A phenylalanine on a strand of the target, the DUF2283 domain-containing protein from Actinomycetes, meets side chains from two helices of a 77-residue minibinder. The site around it mixes nonpolar, polar and charged residues.

Target sequence: MRIEYDASANMAYIYLVDKIAPGEAVRQVPAEDNTAILDYDSDGRLLGIELFSARRRLHPELLSSADRIDGEPRQPSV

Starting binder: QDQEEIRRIFRRLIAAAKKRLRRQRRGEEEEEEEEDEEYSEETIQQLVEEFREAVGDNDRLFEIYMNMLGANINEDD

Predicted complex (target, then binder):
């Protein structure tokens, strides 16, 4: 399991598998509170979770361990 | 249906929209050099169009992301 974090967008993606192939995530299910989207494959298996407002939604320990993929390679100090 | 591409375009869209919103709240006294071009209404409209094209005919998915945009656009860090 690994987490990617885009600081500019304040969004994260939680990979529950090592890789998601193009086209493998065929069904998206939103959380009712508009905080997350769950990606499923054609067999109904959960592949990953897209999180919005990641700085508020992820525990600080998880956020600090996430791979940075856009914007800032590391967070500026508070 | 390339979900990774959809996510990538959406990240660009919401980041640009957030920066434009912050720019507008600071008023007109700021120098508007590169920020106007990167976060202009035209640039955001182009990103929405790119996002629409990436989503294709999946109106349900488009609505899901637009709802996420509205619910999370004011969540600043």
């Amino acid at each position: 399991m690994r987490i990617e974090y885009d600081a500019s967008a304040n969004m994260a993606y939680i990979y529950l598998v090592d890789k998601i192939a193009p086209g493998e995530a065929v069904r998206q299910v939103p959380a009712e509170d508009n905080t997350a989207i769950l990606d499923y494959d054609s067999d109904g298996r959960l592949l990953g979770i897209e999180l919005f407002s990641a700085r508020r939604r992820l525990h600080p320990e998880l956020l600090s361990s996430a791979d940075r993929i856009d914007g800032e390679p590391r967070q500026p100090s508070v | 249906q390339d979900q990774e591409e959809i996510r990538r375009i959406f990240r660009r869209l919401i980041a640009a929209a957030k920066k434009r919103l912050r720019r507008q709240r600071r008023g007109e006294e700021e120098e508007e050099e590169e920020e106007d071009e990167e976060y202009s209404e035209e640039t955001i409209q182009q990103l929405v169009e790119e996002f629409r094209e990436a989503v294709g005919d999946n109106d349900r998915l488009f609505e899901i992301y637009m709802n996420m945009l509205g619910a999370n656009i004011n969540e600043d860090d």

All structures and shifts in binding described here come from computation, not experiment. Each mutant is compared with the parent, meaning the best design so far.

## Position 64

Binder I64, in helix 3, rests against target P30 and I37. What does I64->W do?

The replacement is predicted to be damaging. Tryptophan keeps only P30, while binder M68 loses target P30 and I37, and binder A71 loses target N34. The large ring probably crowds this nonpolar patch.

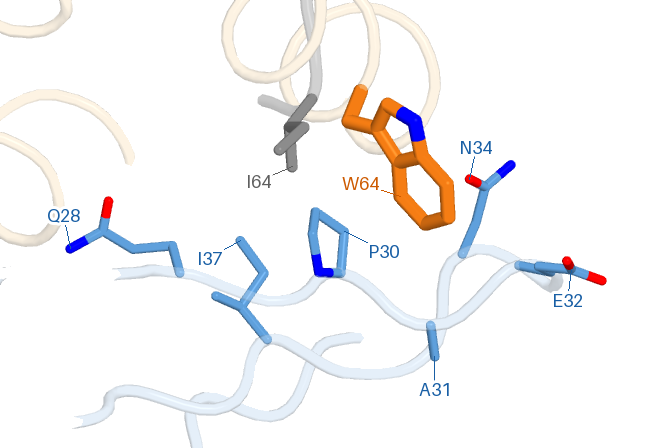
I64->W near target P30, N34 and I37, with the old side chain gray, the new one orange and target residues blue. Only one of the repeated predictions is pictured each time, with dashes for its possible hydrogen bonds; a bond that most other predictions lack is treated as absent in the text.

## Position 18

Binder K18, in helix 1, hydrogen-bonds to the backbone of target A9. How does K18->I fare?

Predicted binding is about the same, and the parent stays. Isoleucine only grazes target S8 and A9, and binder Q3 loses its hydrogen bond to target Q28. Both bonds appear dispensable.

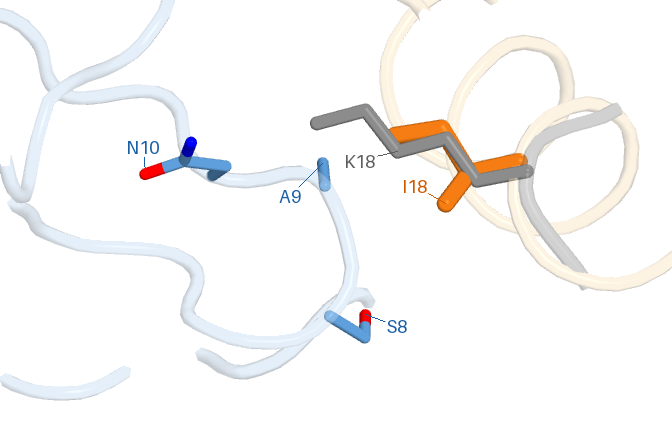
K18->I beside target S8, A9 and N10.

## Position 1

Binder Q1, at the start of the chain, just brushes target G23. What follows from Q1->I?

The result is a predicted loss. Isoleucine brushes G23 just as lightly, so the contacts offer no explanation.

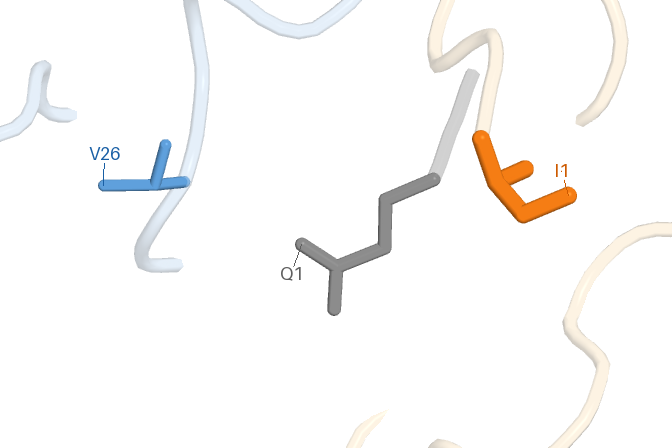
Q1->I with target V26.

## Positions 61 and 68

In binder helix 3, L61 touches target Q28, and M68 nestles among target P30, N34, I37 and F52. What happens with L61->T plus M68->L?

The pair is predicted to be damaging. Threonine hydrogen-bonds to Q28 and binder Q1 gains a backbone bond to target G23, but leucine misses P30. Binder Y65 and A71 also lose target F52 and N34, respectively. Poorer packing may be responsible, though neither replacement is tested alone.

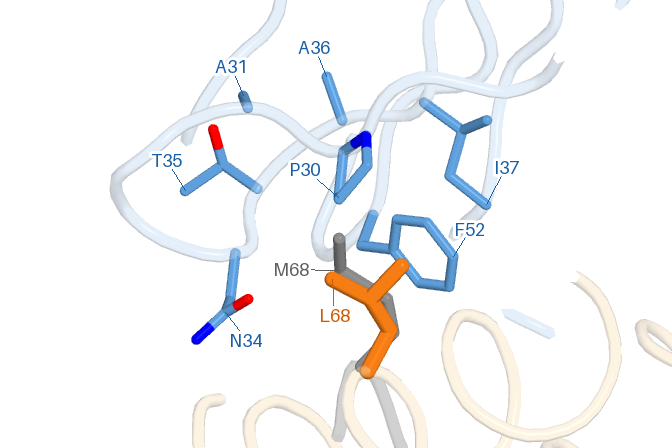
M68->L among target P30, N34, I37 and F52.

## Position 72

Binder N72, in helix 3, touches target F52 and hydrogen-bonds to target S53 and the N34 backbone. How does N72->H compare?

It is predicted to be advantageous, and this mutant becomes the parent. Histidine keeps all these interactions, and its flat ring may fit better against F52. Elsewhere, binder Q1 gains a backbone bond to target G23, while binder E75 trades its packing against target S53 and its salt bridge to target R56 for a hydrogen bond to S53.

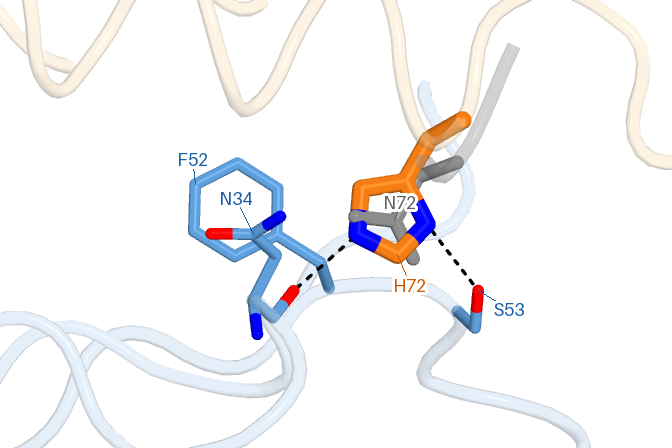
N72->H with target N34, F52 and S53.

## Position 3

Binder Q3, in helix 1, lies against target A25 and Q28, hydrogen-bonding to the latter. What is the effect of Q3->M?

The replacement is predicted to be tolerated, but is not carried forward. Methionine retains only the packing against Q28, and binder R7 loses a hydrogen bond to target Y15. The glutamine amide seems to contribute little.

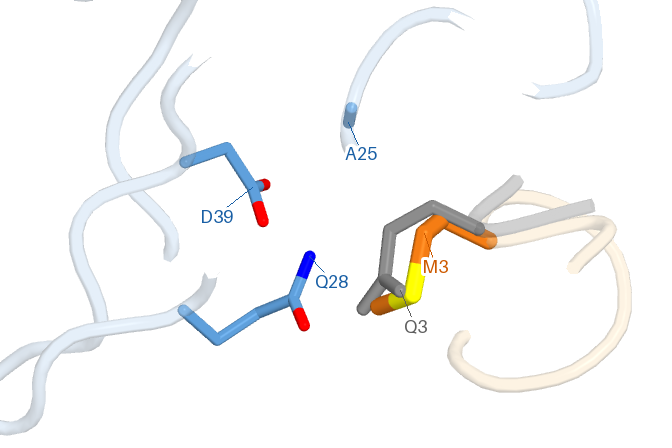
Q3->M near target A25, Q28 and D39.

## Positions 10 and 72

Binder F10, in helix 1, touches target M11 and F52, while binder H72 engages target N34, F52 and S53. What comes of F10->L with H72->R?

A large loss is predicted. Leucine still reaches M11 and F52, but arginine keeps only the S53 bond. Binder Q3, K18 and Y65 also shed contacts. Removing two rings from around F52 could explain the cost, but their shares cannot be separated.

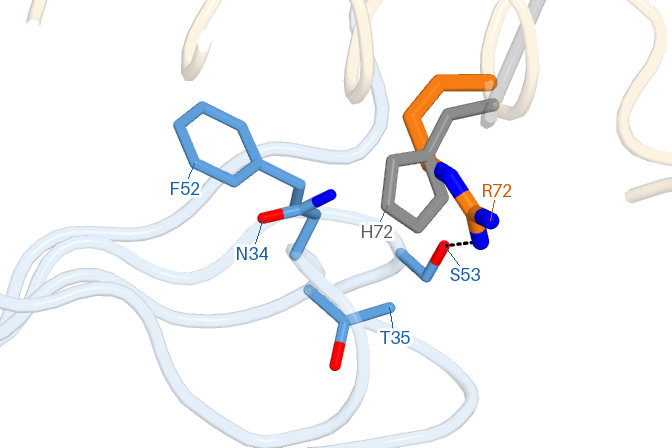
H72->R with target N34, F52 and S53.

## Position 38

Binder E38 lies in a loop with no lasting target contact. Does reversing its charge with E38->K matter?

Predicted binding hardly moves, and the parent is retained. Lysine finds no steady partner either, which probably explains the indifference.

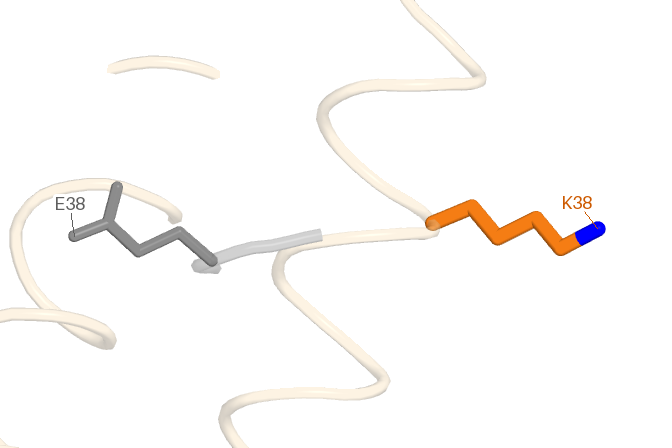
E38->K, with the old binder overlaid on the new pose and no target residue near enough to draw.

## Position 58

Binder N58, in a loop, makes glancing contact with target Q28. How does N58->R turn out?

It is predicted to be severely damaging. The mutant cannot be placed reliably on the target, so its contacts and the cause of the loss remain unknown.

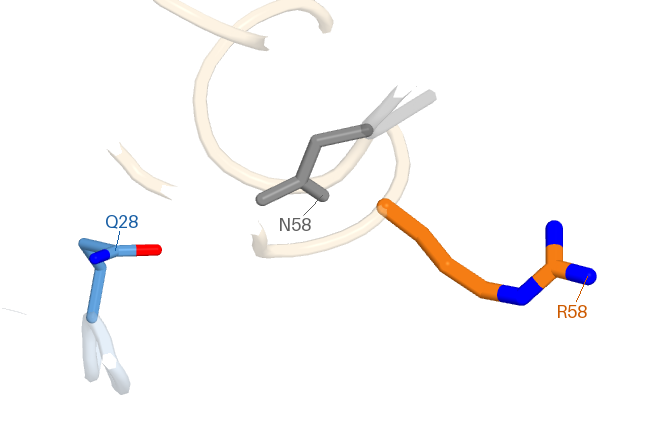
N58->R beside target Q28.

## Position 38 again

Binder E38 still has no steady partner on the target. What about E38->R?

This replacement is predicted to be neutral and is not kept. Arginine forms no lasting contact, and added packing between binder E75 and target S53 brings no evident benefit.

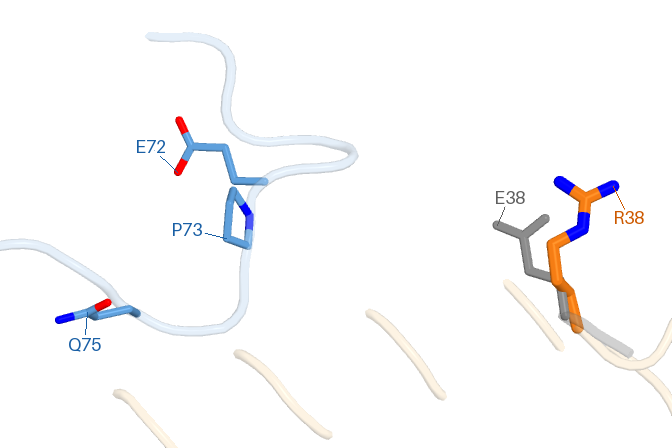
E38->R with target E72, P73 and Q75.

## Position 4

Binder E4, in helix 1, skims target Y15. What does E4->V bring?

Neither gain nor loss is predicted, so the parent stands. Valine only grazes target Y15 and I20, and is perhaps too short to engage them.

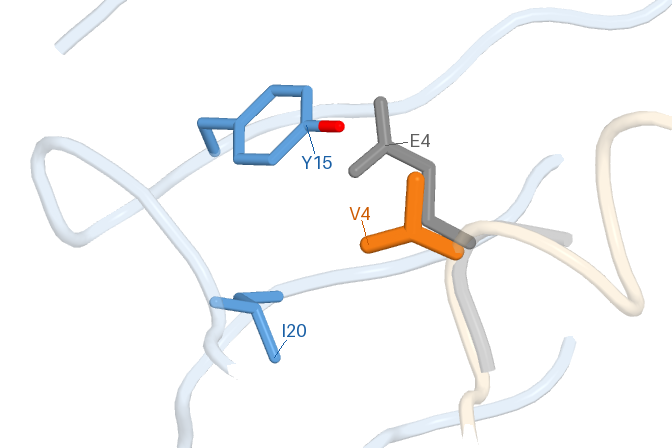
Binder E4->V near target Y15 and I20.

## Position 75

Binder E75, in the tail, hydrogen-bonds to target S53. How does the shortening E75->D fare?

It is predicted to be tolerated, without displacing the parent. Aspartate touches and hydrogen-bonds to both target N10 and S53. Such bonds in a loop may do little more than replace bonds to water.

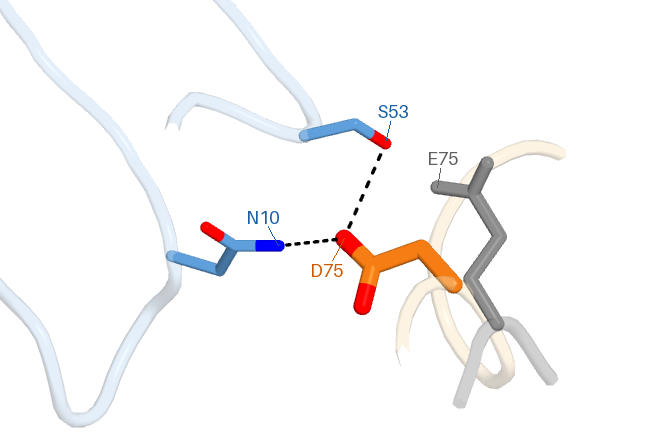
E75->D with target N10 and S53.

## Positions 2 and 7

Binder loop residue D2 touches target P22. Binder R7, in helix 1, lies against target Y13 and E50, hydrogen-bonds to Y15 and forms a salt bridge with D39. What do D2->H and R7->W do together?

They produce a predicted loss. Histidine has no steady contact. Tryptophan spreads over target M11, A12, Y13, E50 and I69 but gives up the bonds to Y15 and D39. Broader packing may not compensate for the lost charge pair, although D2->H could contribute too.

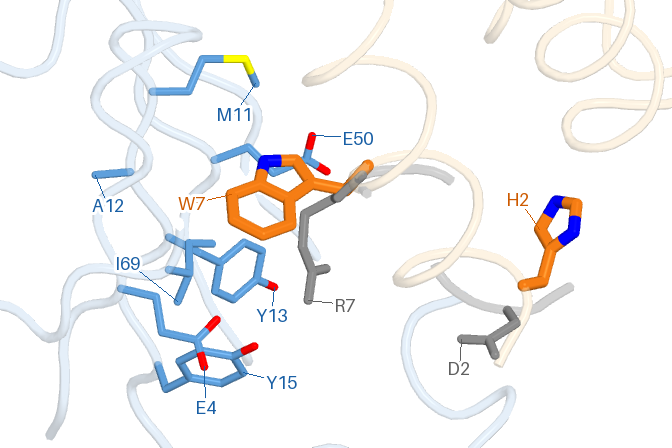
R7->W and D2->H, with target residues including M11, Y13, Y15 and E50.

## Positions 4 and 14

In binder helix 1, E4 skims target Y15 and I14 rests on target A9. What results from E4->R with I14->L?

A gain is predicted, and this mutant becomes the parent. Arginine forms a salt bridge with target E4 and hydrogen-bonds to Y15, despite the like charge of nearby target R2. Leucine meets target M11 instead of A9, and binder Q3 lets go of target Q28. The new polar bonds, the nonpolar contact with methionine, or both may account for the gain.

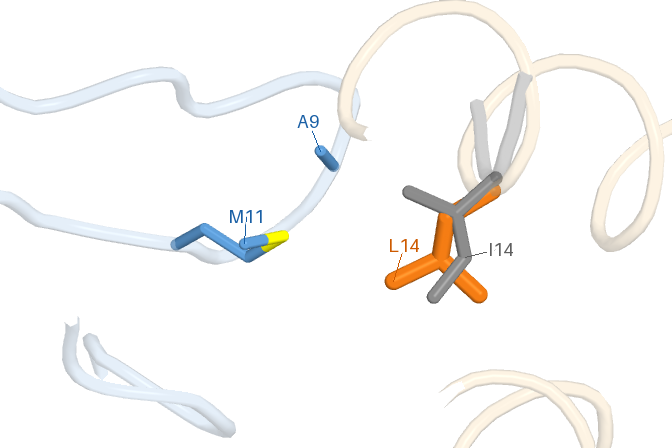
I14->L with target A9 and M11.

## Positions 7 and 60

Binder R7 engages target Y13, Y15, D39 and E50. Binder R60, in helix 3, hydrogen-bonds to the target Q28 backbone near the positive target R27. How do R7->H and R60->K fare?

The combination is predicted to be damaging. Histidine touches target M11, Y13 and E50 but bonds to neither D39 nor Y15, and lysine has no lasting contact. Binder D2 and Q3 pick up target P22 and D39, respectively. Both mutants lacking R7 lose its salt bridge, suggesting that it matters, though neither isolates it.

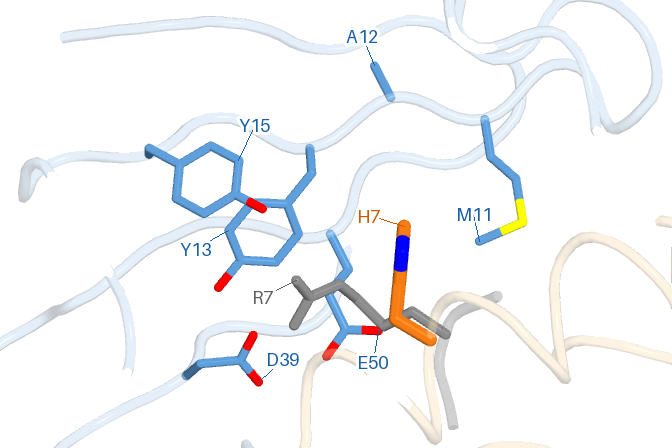
R7->H among target M11, Y13, Y15, D39 and E50.

## Position 34

Binder E34 sits in a loop without a steady target partner. Does E34->D alter anything?

The prediction is essentially unchanged, and the parent stays. Aspartate keeps the charge and likewise makes no lasting contact.

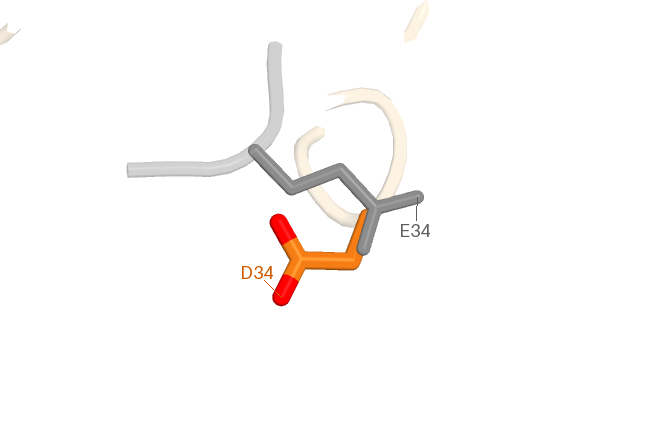
E34->D, with the old binder superposed on the new pose and no target residue within drawing range.

## Positions 37 and 41

Neither binder E37, in a loop, nor binder E41, in helix 2, holds on to the target. What follows from E37->A plus E41->L?

The pair is predicted to be tolerated but is not adopted. Neither new side chain engages the target, so these charges appear unimportant to the interface.

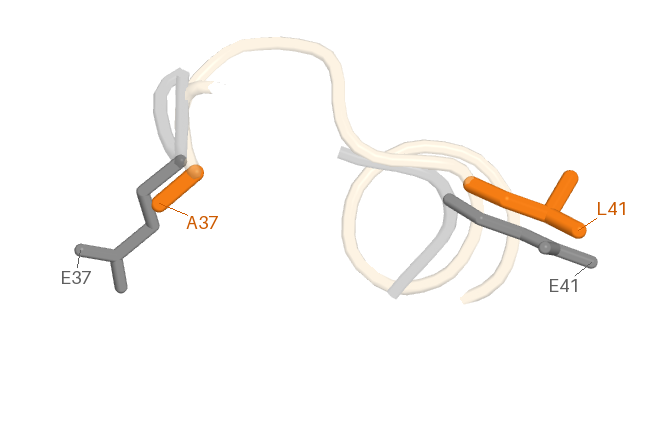
E37->A and E41->L, with no target residue close enough to show.

## Positions 3 and 34

Binder Q3 now touches only target A25, and binder E34 has no steady contact. What happens when Q3->M and E34->D are combined?

Predicted binding stays level, and the parent is kept. Methionine meets target Q28 instead of A25 while aspartate remains unengaged, consistent with the neutral result of each replacement alone.

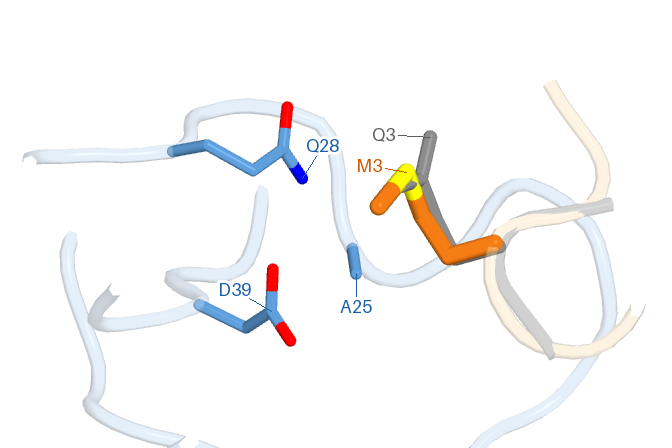
Q3->M beside target A25, Q28 and D39.

## What the target favors

The best design overall carries E4->R, I14->L and N72->H. It is predicted to bind better than the start, with a confidently modelled interface.

Final binder: QDQREIRRIFRRLLAAAKKRLRRQRRGEEEEEEEEDEEYSEETIQQLVEEFREAVGDNDRLFEIYMNMLGAHINEDD

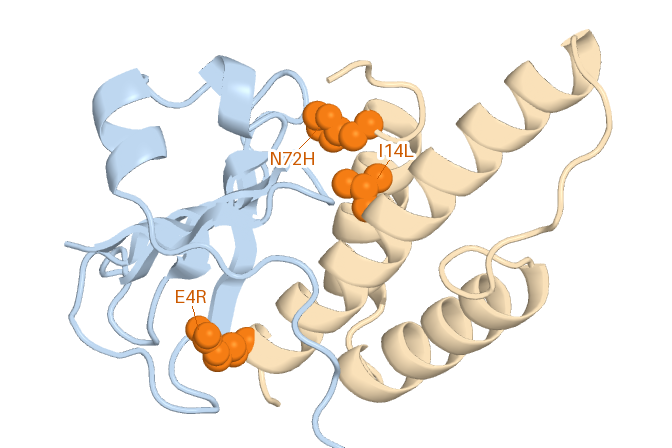
The final complex, with the target pale blue, the binder pale orange and side chains that differ from the start as orange spheres.

On binder helix 1, the predictions favor arginines at 4 and 7, which pair with target E4 and D39 and hydrogen-bond to Y15. Nonpolar binder F10 and L14 cover target M11, with F10 also reaching F52. Support for these choices comes from paired replacements. Binder R11 forms a salt bridge with target D6 but is never varied.

On binder helix 3, they favor medium-sized nonpolar side chains, I64 and M68, against target P30 and I37, alongside the untested binder Y65. Position 72 is best served here by histidine, which lies against target F52 while bonding to N34 and S53.

The predictions argue against tryptophan at binder position 64, arginine at 58 and isoleucine at 1, and against the paired replacements that remove R7, L61 and M68, or F10 and H72. Replacements tried at binder positions 3, 18, 34, 37, 38, 41 and 75 offer no predicted gain.